# Tuning a minibinder against an Akkermansia RlpA family protein

The target is a septal ring lytic transglycosylase of the RlpA family from Akkermansia, possibly a single domain of the full protein. The binder has 87 residues.

Target sequence: MSVADALKYSETGYASWYGGKGRSMKTSSGEYINPQSSMTAAHTTLPMPCKVKVTCLATGKSAIVRINNRGPFHSNRLIDLTAAAASHIGLRSRGVSKVRLEVISVGDGPYEVFAR

Starting design: MFGFKMSKELKEVEKELEKIGDKLFPNKLTSVIPADEGVEFKAFQVTEKEKEKFLKEYEKLIKKFPKLSGSKSFKKGQLVVNFKDKR

In silico complex, binder last:
């Protein structure tokens, strides 16, 4: 997805979450995260990195997450959140819930954007 | 309690999946979560060798819990299995 298309991106769909037991886990972008504290997510097509506002429709709560992983590749899932991000918006205990995504910014700054 | 109750079998398989995930994927992103109809295990960046080891454990779980049905998917290094009550 191009940077220009990403900046216009808004979508509603189902989110799930991931955790694992590790304290430092590598994502598709090569970044290491702790799923229990890092506010990050996986998306199939958004540029890495980018910041996305995720609103849980059941709770009305929102968080900003950094897209740094690819997937989900299965089912009708739009995004996979870290356990930390899911907890912040009240989604974790629900397992799978509907969210709205809105891109806030693309890239870390002037140096690098990974688009597909 | 937070959500709709899972059957005893689903709760047991959830615990088994957590143990298997910790054993076979100690340095990978994984999850075991309630899905609307059951329990879902997911692992990222799974190699073919790791998948084969997991599927051996999966077959043991299917035999151990005859009241559950299961499905599996492996795509782009992402391994997903689901267990649901057969009802």

The binder's first strand runs beside target W17, Y18 and G19. Binder T30 and S31 hydrogen-bond to the target backbone there, while L29 rests on target Y18 and M25, and I33 on target W17. On the second strand, E40 and K42 form salt bridges with target R77 and D80 respectively, and F44 lies against target Y18 and D80. Binder S73, K76, Q78 and V80 meet the target loop carrying F73 and H74, and D22, on the first helix, leans on target K21.

All structures here are computed, and every verdict on binding comes from a prediction rather than a measurement. Each mutant is built on the current lead, the best design so far, and compared with it.

## The first strands and their flanking loops

The predicted consequence of L29→S/D36→R/K42→R is weaker binding. No reliable pose emerges, so only the old contacts offer clues. Serine has little of the nonpolar surface that L29 lays on target Y18 and M25. Arginine keeps the charge K42 offers target D80, but may crowd the similarly charged target R77. D36 has no lasting contact to lose.

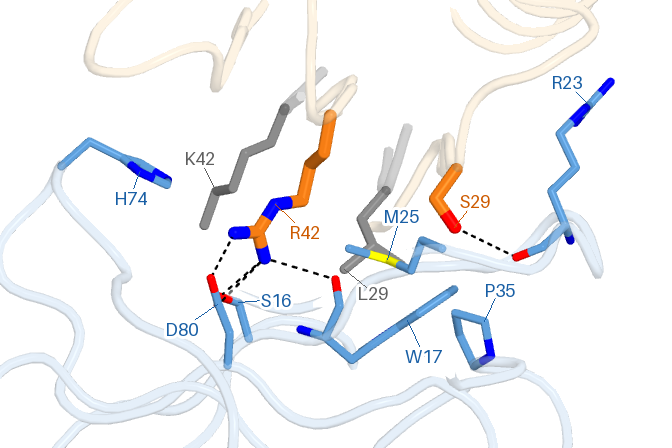
Binder K42→R and L29→S near target W17, M25 and D80, with old side chains gray, new ones orange and target residues blue. Throughout, dashed lines are the polar contacts of just the one model drawn; the description keeps to bonds found in a majority of the models.

Per the model, N27→M/K76→I probably impairs recognition of the target severely, and the complex becomes uncertain. In the lead, N27 only grazes target M25, while K76 lies against target F73. A long, flexible lysine may follow that ring better than a branched isoleucine, or losing asparagine may reshape the binder's loop.

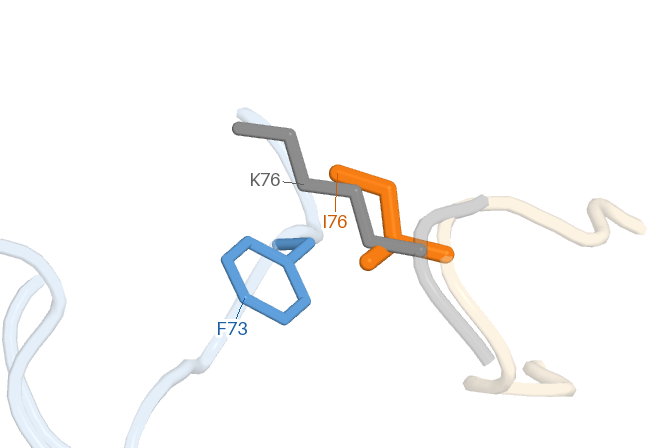
Binder K76→I beside target F73.

For mutant T30→H/I33→N/F74→L, predicted target binding is diminished, with no dependable placement. Binder T30 bonds to target G19 through its backbone, which histidine could also do, and F74 makes no regular contact. The likeliest cost is replacing binder I33, a nonpolar cover for target W17, with a small polar amide.

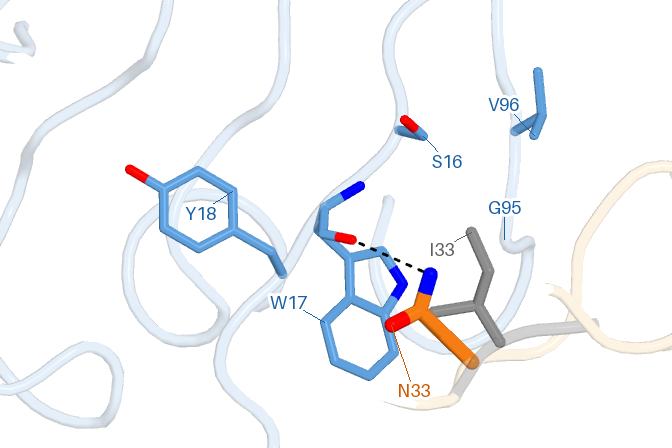
Binder I33→N near target W17, G95 and V96.

Swapped into the current lead, L29→K/E40→R/K75→R sharply impairs predicted binding. The model cannot settle on a pose, but the old contacts suggest a problem: reversing the charge of E40 turns its attraction to target R77 into repulsion. Lysine also brings a charge to the spot where L29 meets target Y18 and M25. The change at K75, which just brushes target F73, is conservative.

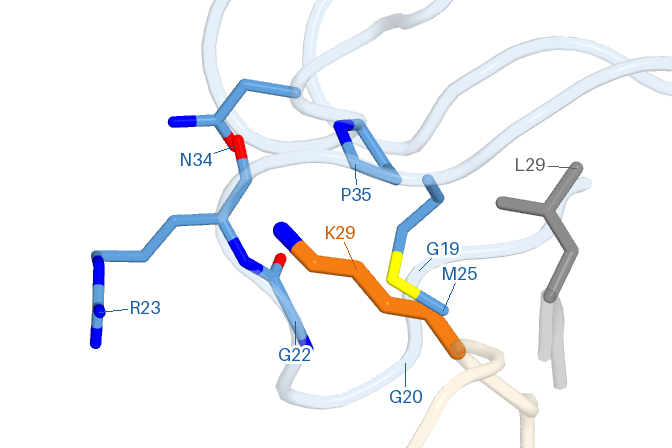
Binder L29→K near target G19, R23 and M25, with the mutant laid onto the earlier design's pose.

Next comes V32→W/F44→L/S73→T, which is computed to hurt binding. Binder W32 reaches target K21, whereas valine only skims target W17. L44 keeps target Y18 and trades D80 for M25, and T73 loses the hydrogen bond serine makes to target H74. That loss may matter, but with new contacts appearing too, including a backbone bond from binder P34 to target V96, the decline has no clear explanation.

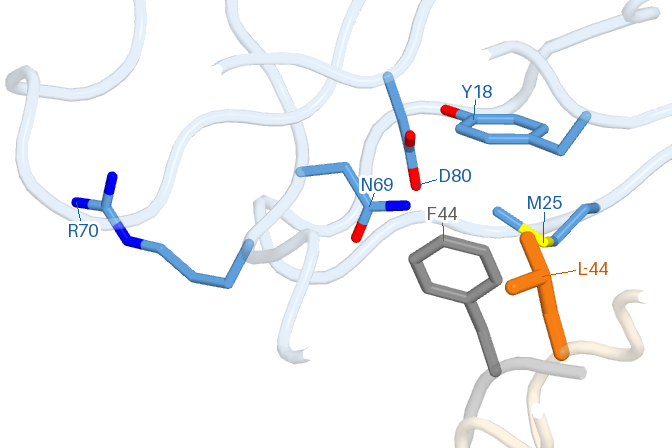
Binder F44→L among target Y18, M25 and D80.

## Around target F73 and the glycine-rich loop

The expected consequence of F74→K/K75→I is weakened binding, and no trustworthy pose is found. Binder F74 does not consistently reach the target and K75 hardly meets target F73, so the contacts say little. Exchanging nonpolar and charged character at neighboring positions may disturb the binder's own third strand.

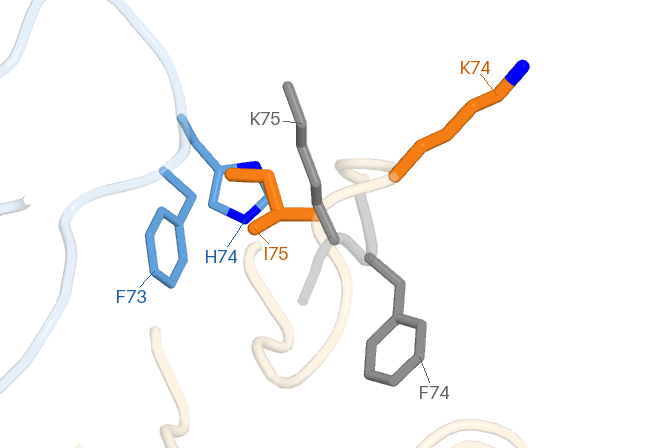
Binder K75→I and F74→K near target F73 and H74, with the mutant laid onto the earlier design's pose.

According to the model, D22→G/P26→D/N27→D probably damages recognition badly, leaving the pose unresolved. Glycine removes the side chain that leans on target K21 and tends to loosen helices. P26 and N27 make only glancing contact with target M25, but replacing proline may also make their loop floppier.

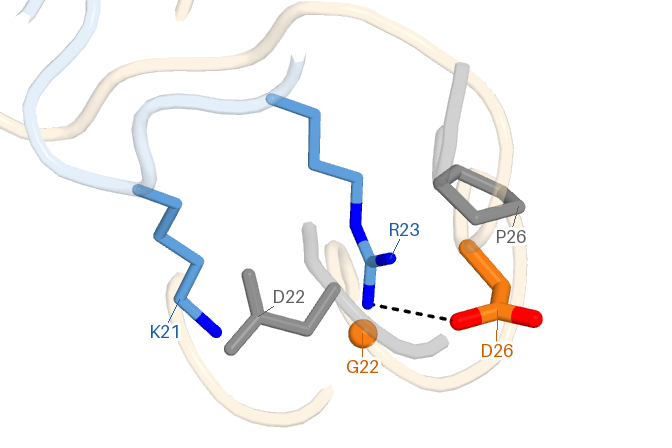
Binder D22→G and P26→D near target K21 and R23.

For mutant L29→E/F44→M, predicted target binding is enhanced. Binder E29 leaves target Y18 and nestles into the glycine-rich loop, hydrogen-bonding to the backbone from G20 through R23. A carboxylate is well suited to accepting bonds from a loop's backbone amides. The flexible M44 meets target Y18 and M25 in place of Y18 and D80. Nearby, binder K28 gains a backbone bond to target R23, while T30 loses its bond to G19. Neither mutation can be credited alone, and both carry forward in the new lead.

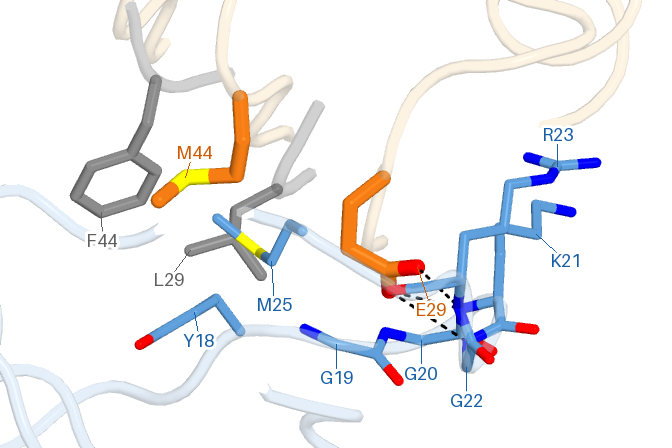
Binder L29→E and F44→M beside target Y18, the G19–R23 stretch and M25.

Introduced into the current lead, S73→H/K75→L/Q78→L greatly reduces predicted binding. All the new side chains lie against target F73, and binder H73 also bonds to its backbone and contacts target H74. However, leucine cannot keep the hydrogen bond from Q78 to the backbone of target R70, and farther away binder T30 loses a backbone bond to target G20. Nonpolar contact with this loop may be a poor substitute for polar anchoring.

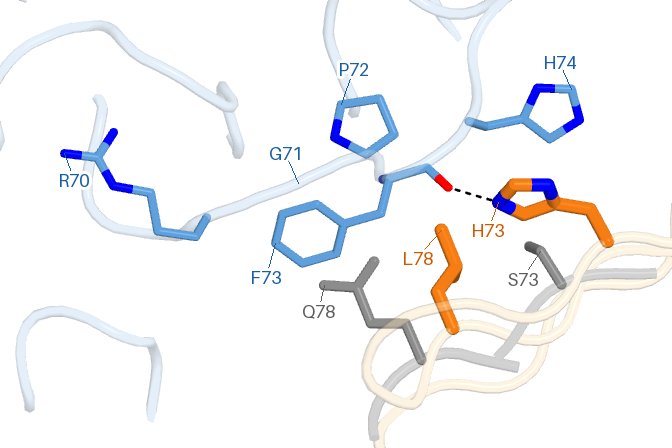
Binder Q78→L and S73→H along target R70, F73 and H74.

## Beside target R77 and W17

Binding is evaluated for A35→R/E40→A, and the prediction is far weaker. Alanine gives up both the salt bridge from E40 to target R77 and its hydrogen bond to target S16. R35 still touches target V96 but brings positive charge close to R77, and neighboring binder P34 loses its hold on target G95 and V96. As with E40→R, the result suggests that R77 needs an acidic partner.

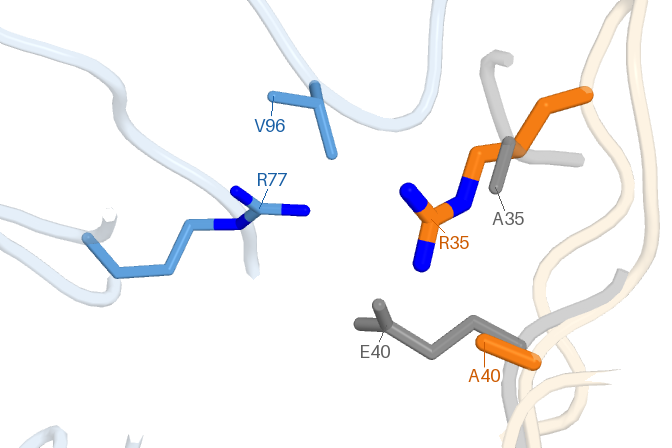
Binder A35→R and E40→A near target R77 and V96, with the old binder laid onto the new pose.

The modelled consequence of D22→E/I33→H/K76→D is roughly preserved binding, so the lead stays. E22 keeps the salt bridge to target K21 and adds one to R23. Binder H33 still covers target W17 and G95, and hydrogen-bonds to S16 and the W17 backbone. D76 stays against target F73, so lysine seems dispensable there. The gains may be offset by binder S31 losing its bonds to target G19 and G20.

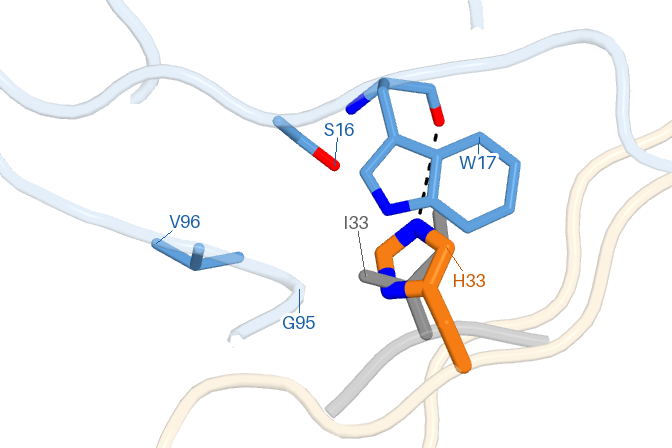
Binder I33→H beside target S16, W17 and G95.

Per the model, E29→L/I33→F/M44→F probably impairs recognition heavily, and no credible pose remains. The mutant gives up the loop bonds of E29 and returns a rigid ring to the site by target Y18 and M25. It amounts to the starting design with I33→F, which hints that phenylalanine fits poorly by target W17, though undoing the earlier gain may explain much of the drop.

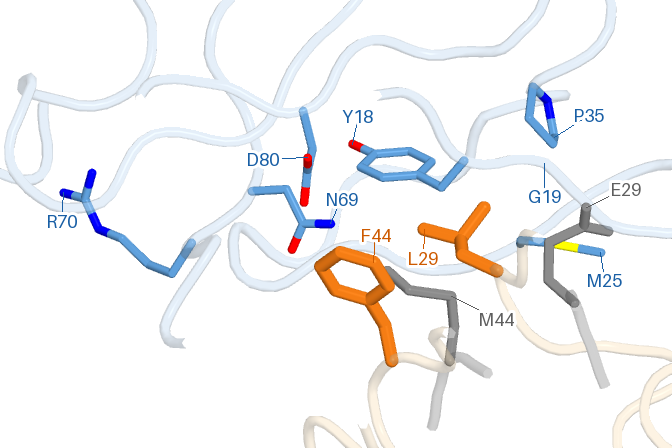
Binder E29→L and M44→F near target Y18, M25 and P35.

## The Y18 patch and the edges of the interface

With mutant V13→I/E29→L/Q78→Y, target binding is predicted to improve. The pose shifts, and L29 exchanges the glutamate's loop bonds for a nonpolar patch of target Y18, M25, I33 and P35. Binder T30 and S31 regain their bonds to the backbone of target G19 and W17. Y78 drops the glutamine's bond to target R70, but spreads its ring over target G71, P72 and F73 and hydrogen-bonds to D80, a combination leucine cannot offer. Position 13 stays clear of the target. This mutant becomes the lead, and shows that the outcome of E29→L depends on its companions.

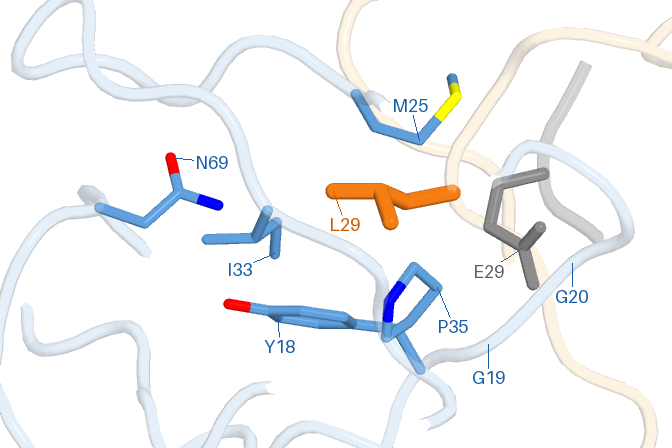
Binder E29→L against target Y18, M25, I33 and P35.

Placed in the current lead, P26→Y/P34→R/M44→V boosts predicted binding. The mutated residues themselves explain little: Y26, like proline, only skirts target K21 and G22, R34 loosens proline's contact with target G95 and brushes R94, and V44 largely withdraws from target Y18. The benefit may be indirect, since binder F2 now settles on target R94 and Q45 on target T27. All these mutations carry forward.

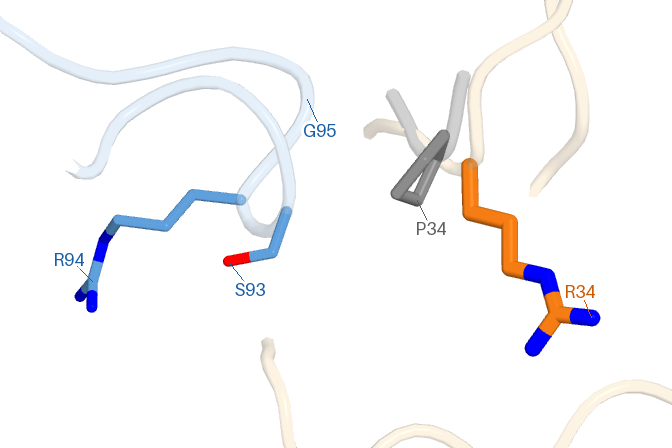
Binder P34→R near target S93, R94 and G95.

The model next assesses L29→N/K75→F/Y78→D, which it expects to hurt binding greatly. It offers no firm pose. Asparagine is a poor match for the nonpolar patch under L29, and aspartate removes the Y78 ring while likely placing negative charge near target D80. What phenylalanine does in place of K75, against target F73, cannot be separated out.

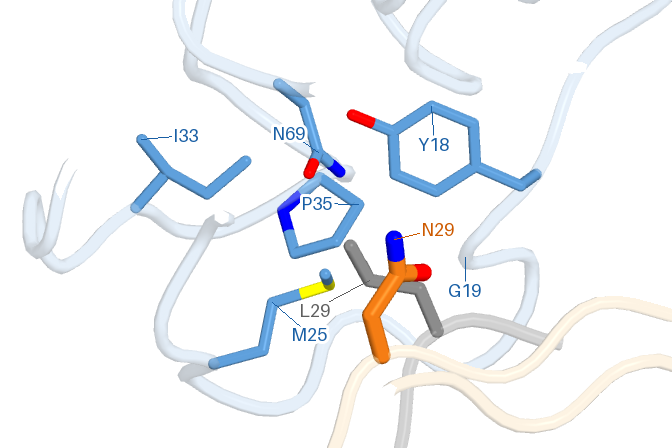
Binder L29→N near target Y18, M25, I33 and P35.

The predicted consequence of F2→A/T30→M is essentially unchanged binding, and the lead is kept. M30 retains the bonds to target G19 and G20, which use only backbone atoms. Alanine loses the contact of F2 with target R94, suggesting that this contact contributes little.

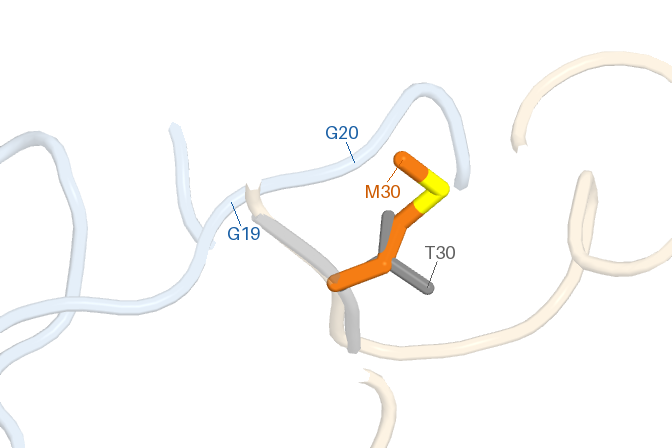
Binder T30→M beside target G19 and G20.

By the model's estimate, D22→A/S73→G probably weakens recognition drastically, with no convincing pose. Alanine cannot keep the salt bridge from D22 to target K21. Binder S73 scarcely reaches target H74, but glycine may destabilize its strand, so either mutation could be responsible.

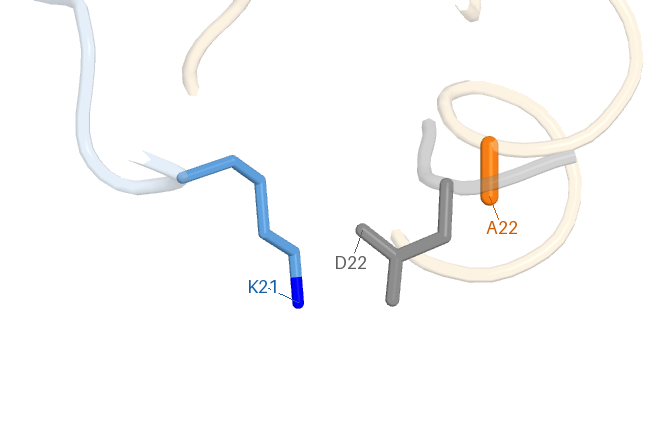
Binder D22→A near target K21.

## What this target wants from a binder

The best design carries V13→I/P26→Y/P34→R/F44→V/Q78→Y relative to the start. It is predicted to bind far better, with a confidently modelled interface.

Final design: MFGFKMSKELKEIEKELEKIGDKLFYNKLTSVIRADEGVEFKAVQVTEKEKEKFLKEYEKLIKKFPKLSGSKSFKKGYLVVNFKDKR

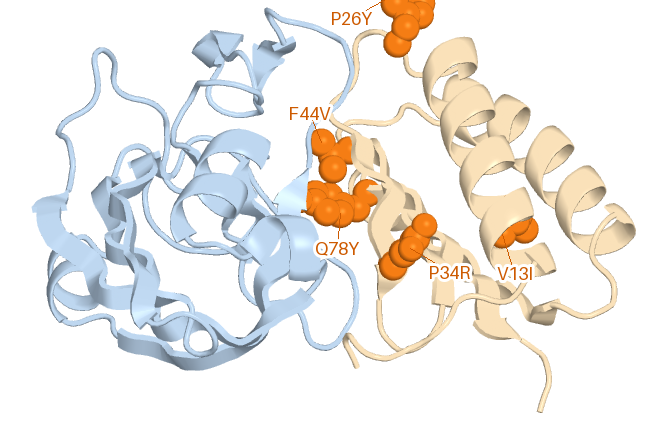
The whole final complex, with the target pale blue, the binder pale orange and side chains that differ from the start as orange spheres.

Because the mutations come in groups, preferences at single positions remain inferences. The predictions favor a binder strand paired with the backbone of target W17–G20, with some freedom in the side chain at position 30. Leucine at binder position 29 suits the patch around target Y18 and M25, while glutamate offers an alternative grip on the adjoining loop. Isoleucine or histidine at position 33 covers target W17, and the improved designs carry methionine or valine at 44. Tyrosine at 78 both lines the target's G71–H74 loop and bonds to D80, with binder K75, K76 and V80 alongside.

The predictions also favor matched charges: an acid at binder position 22 for target K21, E40 for target R77, and K42 for target D80. They disfavor mutants that remove those acids, add positive charge near target R77, put serine, asparagine or lysine at binder position 29, put leucine or aspartate at 78, or introduce glycine into the binder's first helix or third strand.